The starting design is a nanobody set against an acidic helical face of an HPt domain-containing protein from Pasteurellaceae, reaching over to the target's N-terminal loop. All structures and binding effects here are predicted by computer, not measured in a laboratory.

Target sequence: MEYNMNKYEALGRYVEAKEELEKLQRTREIFAVKMSEQVHSLQGKGAKNLQRIASEMAETLEKFNECNEKCADLVEQVNEYAEICGRLKVS

Starting design: QLQLVESGGGLVQAGGSMRLSCAASGTRLNLALGWHRQAPGKQRELVAKIKVVFTDYDDSVKGRFTISRDNTKNTVYLQMNSLKVEDTAVYYCAASRASGREFAYWGQGTQVTVSS

Predicted starting complex, target first:
């Protein structure tokens, strides 16, 4: 395993990546809460309303998945920088 | 879906240099990316890999080859210096799955031929 980065540069990148990860985790939670509300709203609806709600749920799920993939990428960044600069890894 | 497109291969004299490029299309920027090669009659072997900043090299290329990536272009490079006839092979760009360590996505390969 080789790398071309000193611990001070890695610390700066660690902080920046961790802040972005935390921001995206909050955004992901917003989509998760919205999906929970959308599931609840399926009760007692007619066919036209169910079709509309299902379409909105698909859109929200897509946004959640995109956000979650970005979170996974940032976890990899945070953890490599953490190893160089001696900070805690995340999950 | 992730697609990998190699470029830069060709014919080069021993002792020369060549740079391979691999453009990755997709939204995943921090996949492990790597170069493998397969010489005639031999099994495909890892040459170099890079994750975020950590790199790893086959012993046969250490000091001669350098892997790097440009996240703004989603591109990984292999700079090959001091080329030898035994470096002759088809070179493949590869990427791992998100959380896995195995290379799951492969380019079509580019031929590198080193003449004496």
């Amino acid at each position: 395993m080789e790398y071309n980065m000193n611990k001070y540069e890695a610390l700066g990148r660690y902080v920046e990546a961790k802040e972005e990860l935390e921001k995206l985790q909050r955004t992901r939670e917003i989509f998760a809460v919205k999906m929970s509300e959308q599931v609840h709203s399926l009760q007692g609806k007619g066919a036209k309303n169910l079709q509309r709600i299902a379409s909105e749920m698909a859109e929200t799920l897509e946004k959640f998945n995109e956000c979650n993939e970005k979170c996974a990428d940032l976890v990899e960044q945070v953890n490599e920088y953490a190893e160089i600069c001696g900070r805690l890894k995340v999950s | 879906q992730l697609q990998l497109v190699e470029s830069g291969g060709g014919l080069v004299q021993a002792g020369g240099s060549m740079r391979l490029s691999c453009a990755a299309s997709g939204t995943r920027l921090n996949l492990a990316l790597g170069w493998h090669r397969q010489a005639p009659g031999k099994q495909r072997e890892l040459v170099a890999k890079i994750k975020v900043v950590f790199t790893d090299y086959d012993d046969s290329v250490k000091g001669r080859f350098t892997i790097s990536r440009d996240n703004t272009k989603n591109t990984v490079y292999l700079q090959m210096n001091s080329l030898k006839v035994e470096d002759t092979a088809v070179y493949y760009c590869a990427a791992s799955r998100a959380s896995g360590r195995e290379f799951a996505y492969w380019g079509q390969g580019t031929q590198v031929t080193v003449s004496s």

Residues are numbered sequentially along each chain, not by an antibody scheme. In the binder's CDR1, Arg28, Leu29 and Asn30 gather around target Asp73. In CDR2, Lys51 forms a salt bridge with target Glu76, and the backbones of Val52, Val53 and Phe54 hydrogen-bond to target Glu80. Binder Thr55 and Tyr57 meet the loop at Glu2.

What happens with leucine in place of the binder's Val52?

Prediction: Computed binding goes down sharply. Valine nestles among target Glu76, Gln77, Glu80 and Tyr81, whereas the mutant has no reliable placement on the target. Leucine is also hydrophobic but reaches farther, so the likely trouble is lack of room.

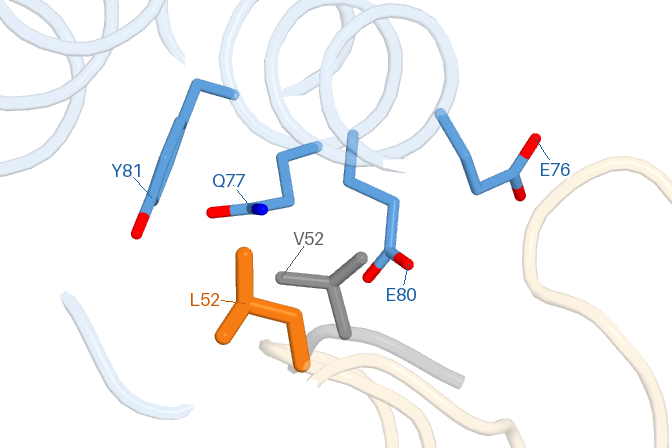
Leucine (orange) in place of Val52 (gray), with target Glu76, Gln77, Glu80 and Tyr81 in blue. Only one of the repeated predictions is pictured each time, with dashes for its possible hydrogen bonds; the text goes by what most predictions agree on, which may be fewer bonds.

Next door, what does histidine in place of Val53 do?

Prediction: This swap is predicted to be very harmful. Valine's contact is a backbone hydrogen bond to target Glu80, which histidine could in principle also make, yet no dependable pose emerges. Perhaps the ring disturbs how this stretch of CDR2 sits.

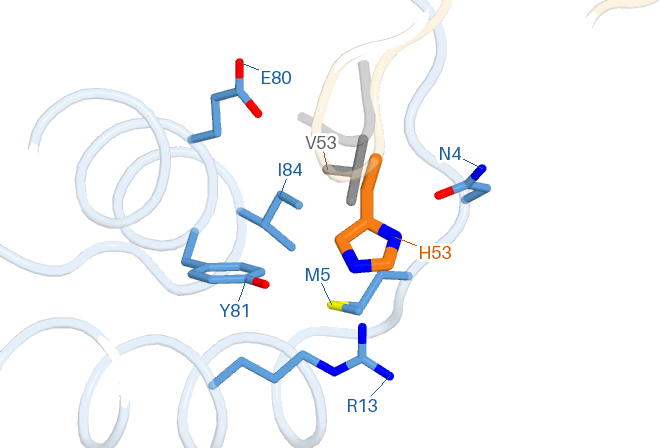
Histidine in place of Val53, with target residues including Met5, Glu80, Tyr81 and Ile84.

How does the binder fare with glutamate in place of Tyr57?

Prediction: Computed binding goes down. Tyrosine rests against target Glu2, and glutamate puts a negative charge beside that acid. Repulsion may explain why binder Thr55 also loses a hydrogen bond to the Glu2 backbone and Lys51 stops packing against target Glu76. The starting design remains the best design so far.

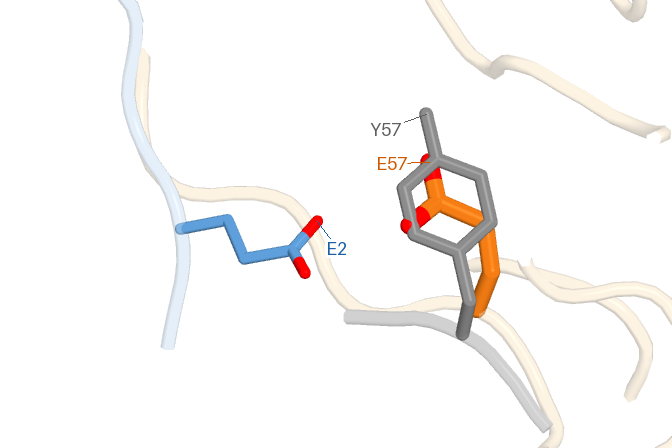
Glutamate in place of Tyr57, shown with target Glu2.

Over in CDR1, what comes of asparagine in place of Arg28?

Prediction: Computed binding goes up, and this mutant becomes the best design so far. Arginine lies against target Asp73 in a salt bridge, while asparagine makes no lasting contact. However, CDR3 now engages Asp73, through packing by Ala98 and a backbone hydrogen bond from Ser99. Removing the arginine plausibly opens that aspartate to better-placed partners.

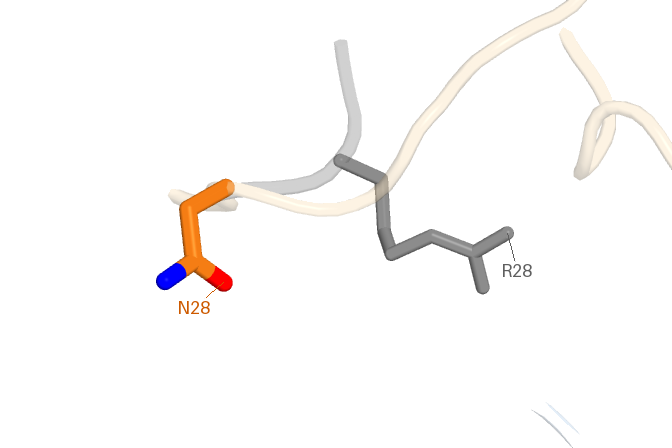
Asparagine in place of Arg28, with the old binder laid onto the new pose and no target residue near enough to draw.

With Asn28 carried forward, what about isoleucine in place of Thr55?

Prediction: The swap is predicted to be helpful, and it is kept. Both residues pair backbone to backbone with target Glu2. Threonine makes a further hydrogen bond to that backbone, which isoleucine trades for packing against Glu2. Both are beta-branched and suit an extended chain, so isoleucine probably preserves the local shape while covering more surface.

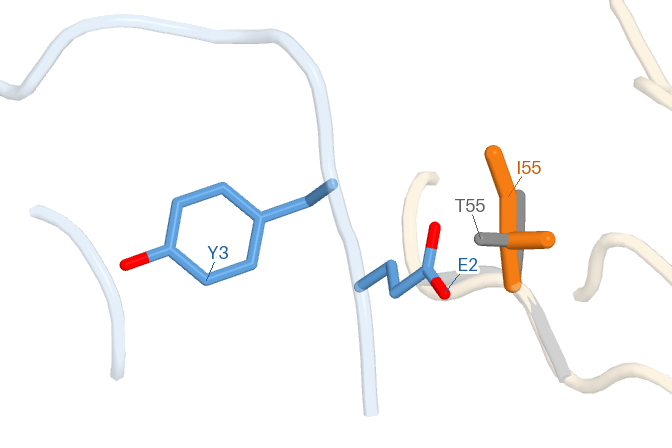
Isoleucine in place of Thr55, with target Glu2 and Tyr3.

What if the binder has lysine in place of Val52?

Prediction: Computed binding goes far down from the best design so far. Valine's packing against target Gln77, Glu80 and Tyr81 gives way to a complex too uncertain to interpret. A positive charge might seem to suit an acidic helix, but this spot appears too confined for a long side chain.

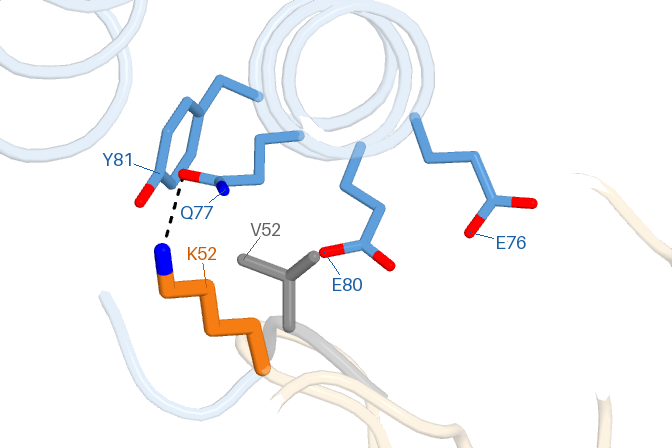
Lysine in place of Val52, among target Glu76, Gln77, Glu80 and Tyr81.

Turning to CDR3, what is the effect of leucine in place of Ala98?

Prediction: Computed binding goes up by a large margin. Alanine touches only target Asp73, whereas leucine spans Asp73 and Glu76, about a helical turn apart. Even acidic side chains have carbon stems, and covering them is a likely source of the gain. Leu98 joins Asn28 and Ile55 in the best design so far.

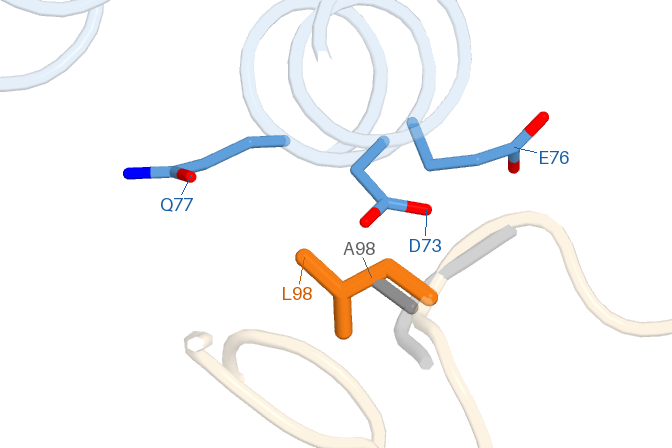
Leucine in place of Ala98, with target Asp73, Glu76 and Gln77.

Back in CDR2, how does isoleucine in place of Phe54 compare?

Prediction: It is predicted to be harmful. The phenyl ring bridges Met1 and Tyr3 of the target's loop and Glu80, Glu83 and Ile84 of its helix. Isoleucine still touches Met1 and Glu80 and keeps the backbone hydrogen bond, but it loses Tyr3, Glu83 and Ile84. The smaller side chain apparently cannot cover so broad a patch.

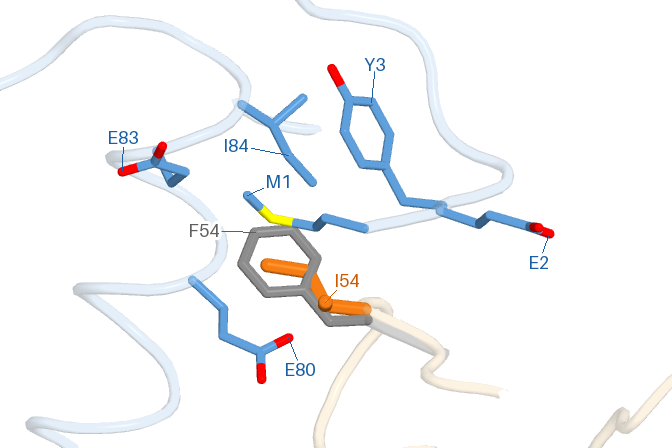
Isoleucine in place of Phe54, with target residues including Met1, Tyr3, Glu80, Glu83 and Ile84.

And what of phenylalanine in place of the binder's Val52?

Prediction: Computed binding goes down steeply. An aromatic ring might be imagined stacking on target Tyr81, which valine touches, but the mutant finds no convincing bound arrangement. Leucine, lysine and phenylalanine differ in chemistry and are all larger than valine, which points to size as the constraint.

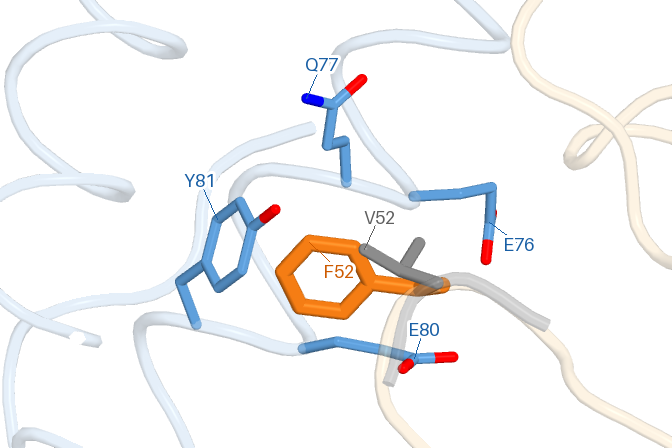
Phenylalanine in place of Val52, laid onto the earlier design's pose, with target Glu76, Gln77, Glu80 and Tyr81.

What follows from asparagine in place of Arg97 in CDR3?

Prediction: The swap is predicted to be severely harmful. In the best design so far, Arg97 lies along target Glu69 and Asp73, forms salt bridges with them and hydrogen-bonds to the Glu69 backbone. With asparagine, the binder cannot be placed with any certainty, presumably for want of charge and reach. The same exchange raises computed binding at position 28, so an arginine's value depends on its setting.

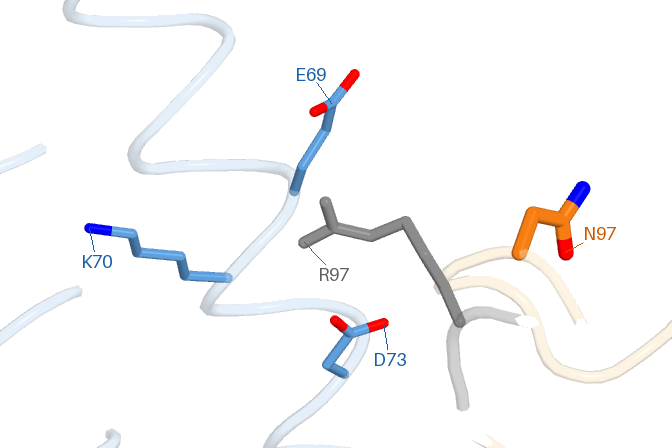
Asparagine in place of Arg97, laid onto the earlier design's pose, with target Glu69, Lys70 and Asp73.

Now that the binder carries Asn28, Ile55 and Leu98, what does histidine in place of Val53 do?

Prediction: Again computed binding goes far down, though this time there is a pose to inspect. Histidine keeps the backbone bond to target Glu80 and the contact valine now has with Met5, and it adds Tyr81. Meanwhile, binder Lys51 loses its packing against target Glu76 and Glu80, and Ile55 loses its backbone pairing with Glu2. The ring seems to fit at its neighbors' expense.

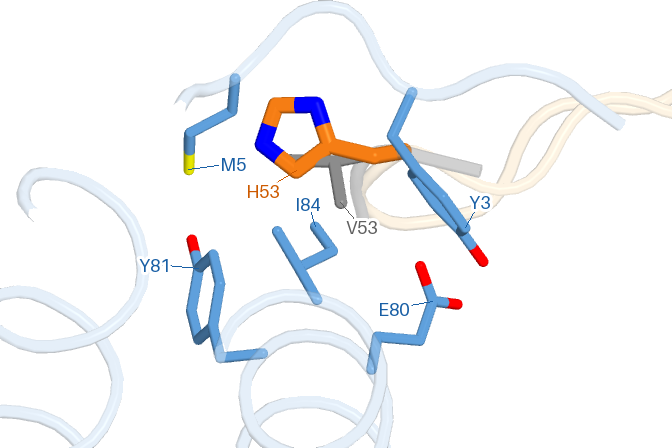
Histidine in place of Val53, with target Tyr3, Met5, Glu80, Tyr81 and Ile84.

Which way does arginine in place of the binder's Lys51 move things?

Prediction: Computed binding goes down. Lysine lies against target Glu76 and Glu80, with a salt bridge to Glu76. Arginine forms salt bridges with both but gives up the packing, while binder Val53 gains contact with target Tyr81 and Ile84. These contacts do not clearly explain the decline, though lysine's close fit may matter more than the added charge pairing.

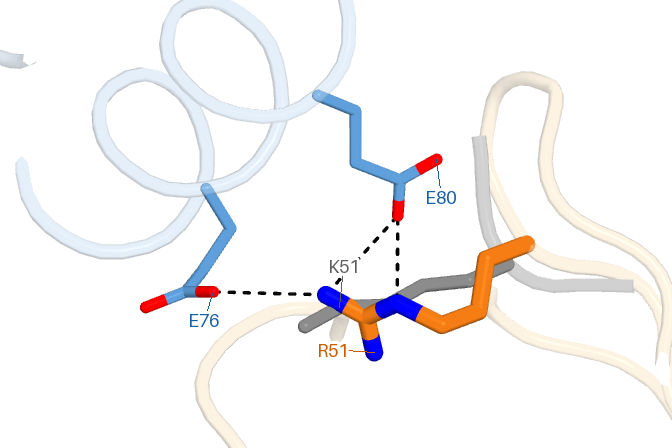
Arginine in place of Lys51, with target Glu76 and Glu80.

What about arginine in place of Ser99 in CDR3?

Prediction: This swap is predicted to be harmful. Serine touches target Ala72 and Asp73, hydrogen-bonding to Asp73 through both backbone and hydroxyl. Arginine keeps Ala72 and the backbone bond, and reaches target Glu69 with packing and a salt bridge, but the side-chain hold on Asp73 is gone. A short, well-placed hydroxyl seems worth more here than a flexible charge pair.

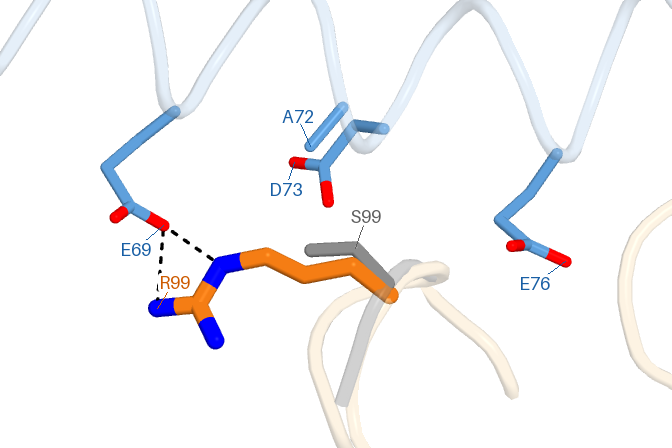
Arginine in place of Ser99, with target Glu69, Ala72, Asp73 and Glu76.

How does the binder respond to tyrosine in place of Val53?

Prediction: Computed binding goes down a long way. Tyrosine retains the contact with target Met5 and the backbone bond to Glu80. The losses lie nearby: binder Lys51 no longer packs against target Glu76 and Glu80, and Phe54 leaves Met1. As with histidine, a bulky ring probably shifts the rest of CDR2.

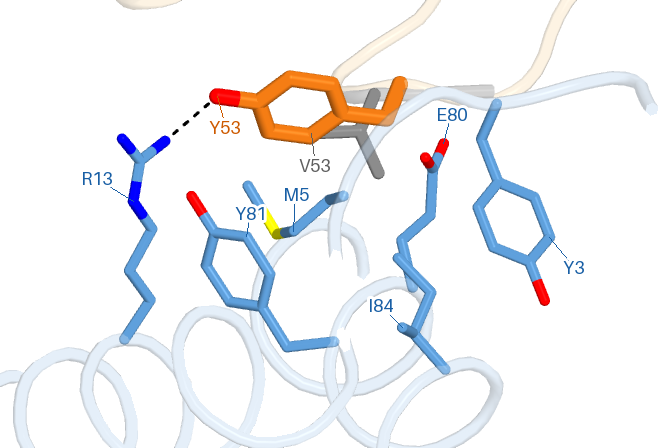
Tyrosine in place of Val53, with target residues including Met5, Glu80, Tyr81 and Ile84.

What should we expect from arginine in place of the binder's Phe54?

Prediction: It is predicted to be very harmful. Arginine keeps target Met1, Tyr3 and the backbone bond to Glu80, but loses the ring's packing against Glu80, Glu83 and Ile84 and forms no salt bridge in return. Binder Val53 and Ile55 pick up target Asn4, and Val53 also reaches Ile84, while Leu98 loses Glu76. Taken with the isoleucine mutant, this suggests that the patch favors a broad, nonpolar ring.

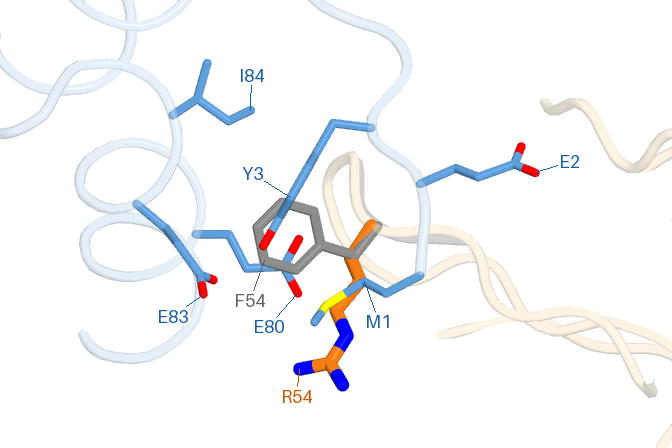
Arginine in place of Phe54, with target residues including Met1, Tyr3, Glu80, Glu83 and Ile84.

What happens with serine in place of the binder's Lys51?

Prediction: Computed binding goes down sharply, and no trustworthy pose remains. Serine is uncharged and probably too short to replace lysine's salt bridge to target Glu76 or its packing along Glu76 and Glu80. Arginine's milder penalty fits the idea that charge and length both count here.

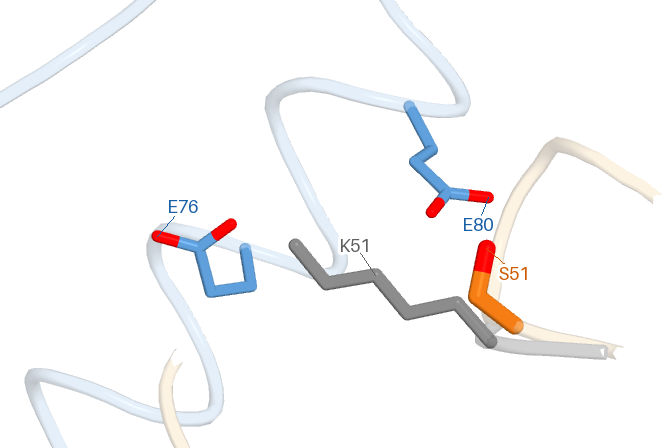
Serine in place of Lys51, laid onto the earlier design's pose, with target Glu76 and Glu80.

The best design overall has asparagine in place of Arg28, isoleucine in place of Thr55 and leucine in place of Ala98. Its computed binding is far above that of the starting design, and its interface is predicted with confidence.

Final design: QLQLVESGGGLVQAGGSMRLSCAASGTNLNLALGWHRQAPGKQRELVAKIKVVFIDYDDSVKGRFTISRDNTKNTVYLQMNSLKVEDTAVYYCAASRLSGREFAYWGQGTQVTVSS

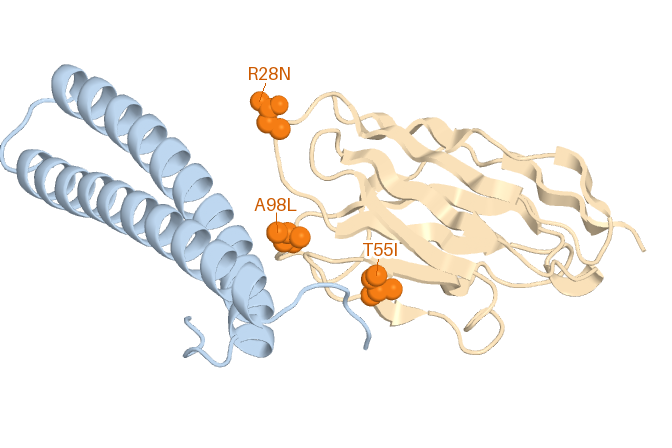
The whole final complex, with the target pale blue, the binder pale orange and the side chains that differ from the start as orange spheres.

So what does this target want from a binder? The predictions favor an interface carried by CDR2 and CDR3. In CDR2, they favor lysine at 51 against target Glu76, compact valines at 52 and 53, and a phenyl ring at 54 joining the target's loop and helix, with the backbone of 52 to 54 bonded to target Glu80. Isoleucine at 55 and tyrosine at 57 cover target Glu2. In CDR3, they favor arginine at 97 for target Glu69 and Asp73, a hydrophobic leucine at 98 across Asp73 and Glu76, and a small hydrogen-bonding serine at 99.

The predictions argue against larger side chains at binder positions 52 and 53, an acid at 57, losing the ring at 54, and short neutral residues at 51 or 97. They also caution against adding arginine merely because the target is acidic: at 28, 51, 54 and 99, another side chain gives better computed binding.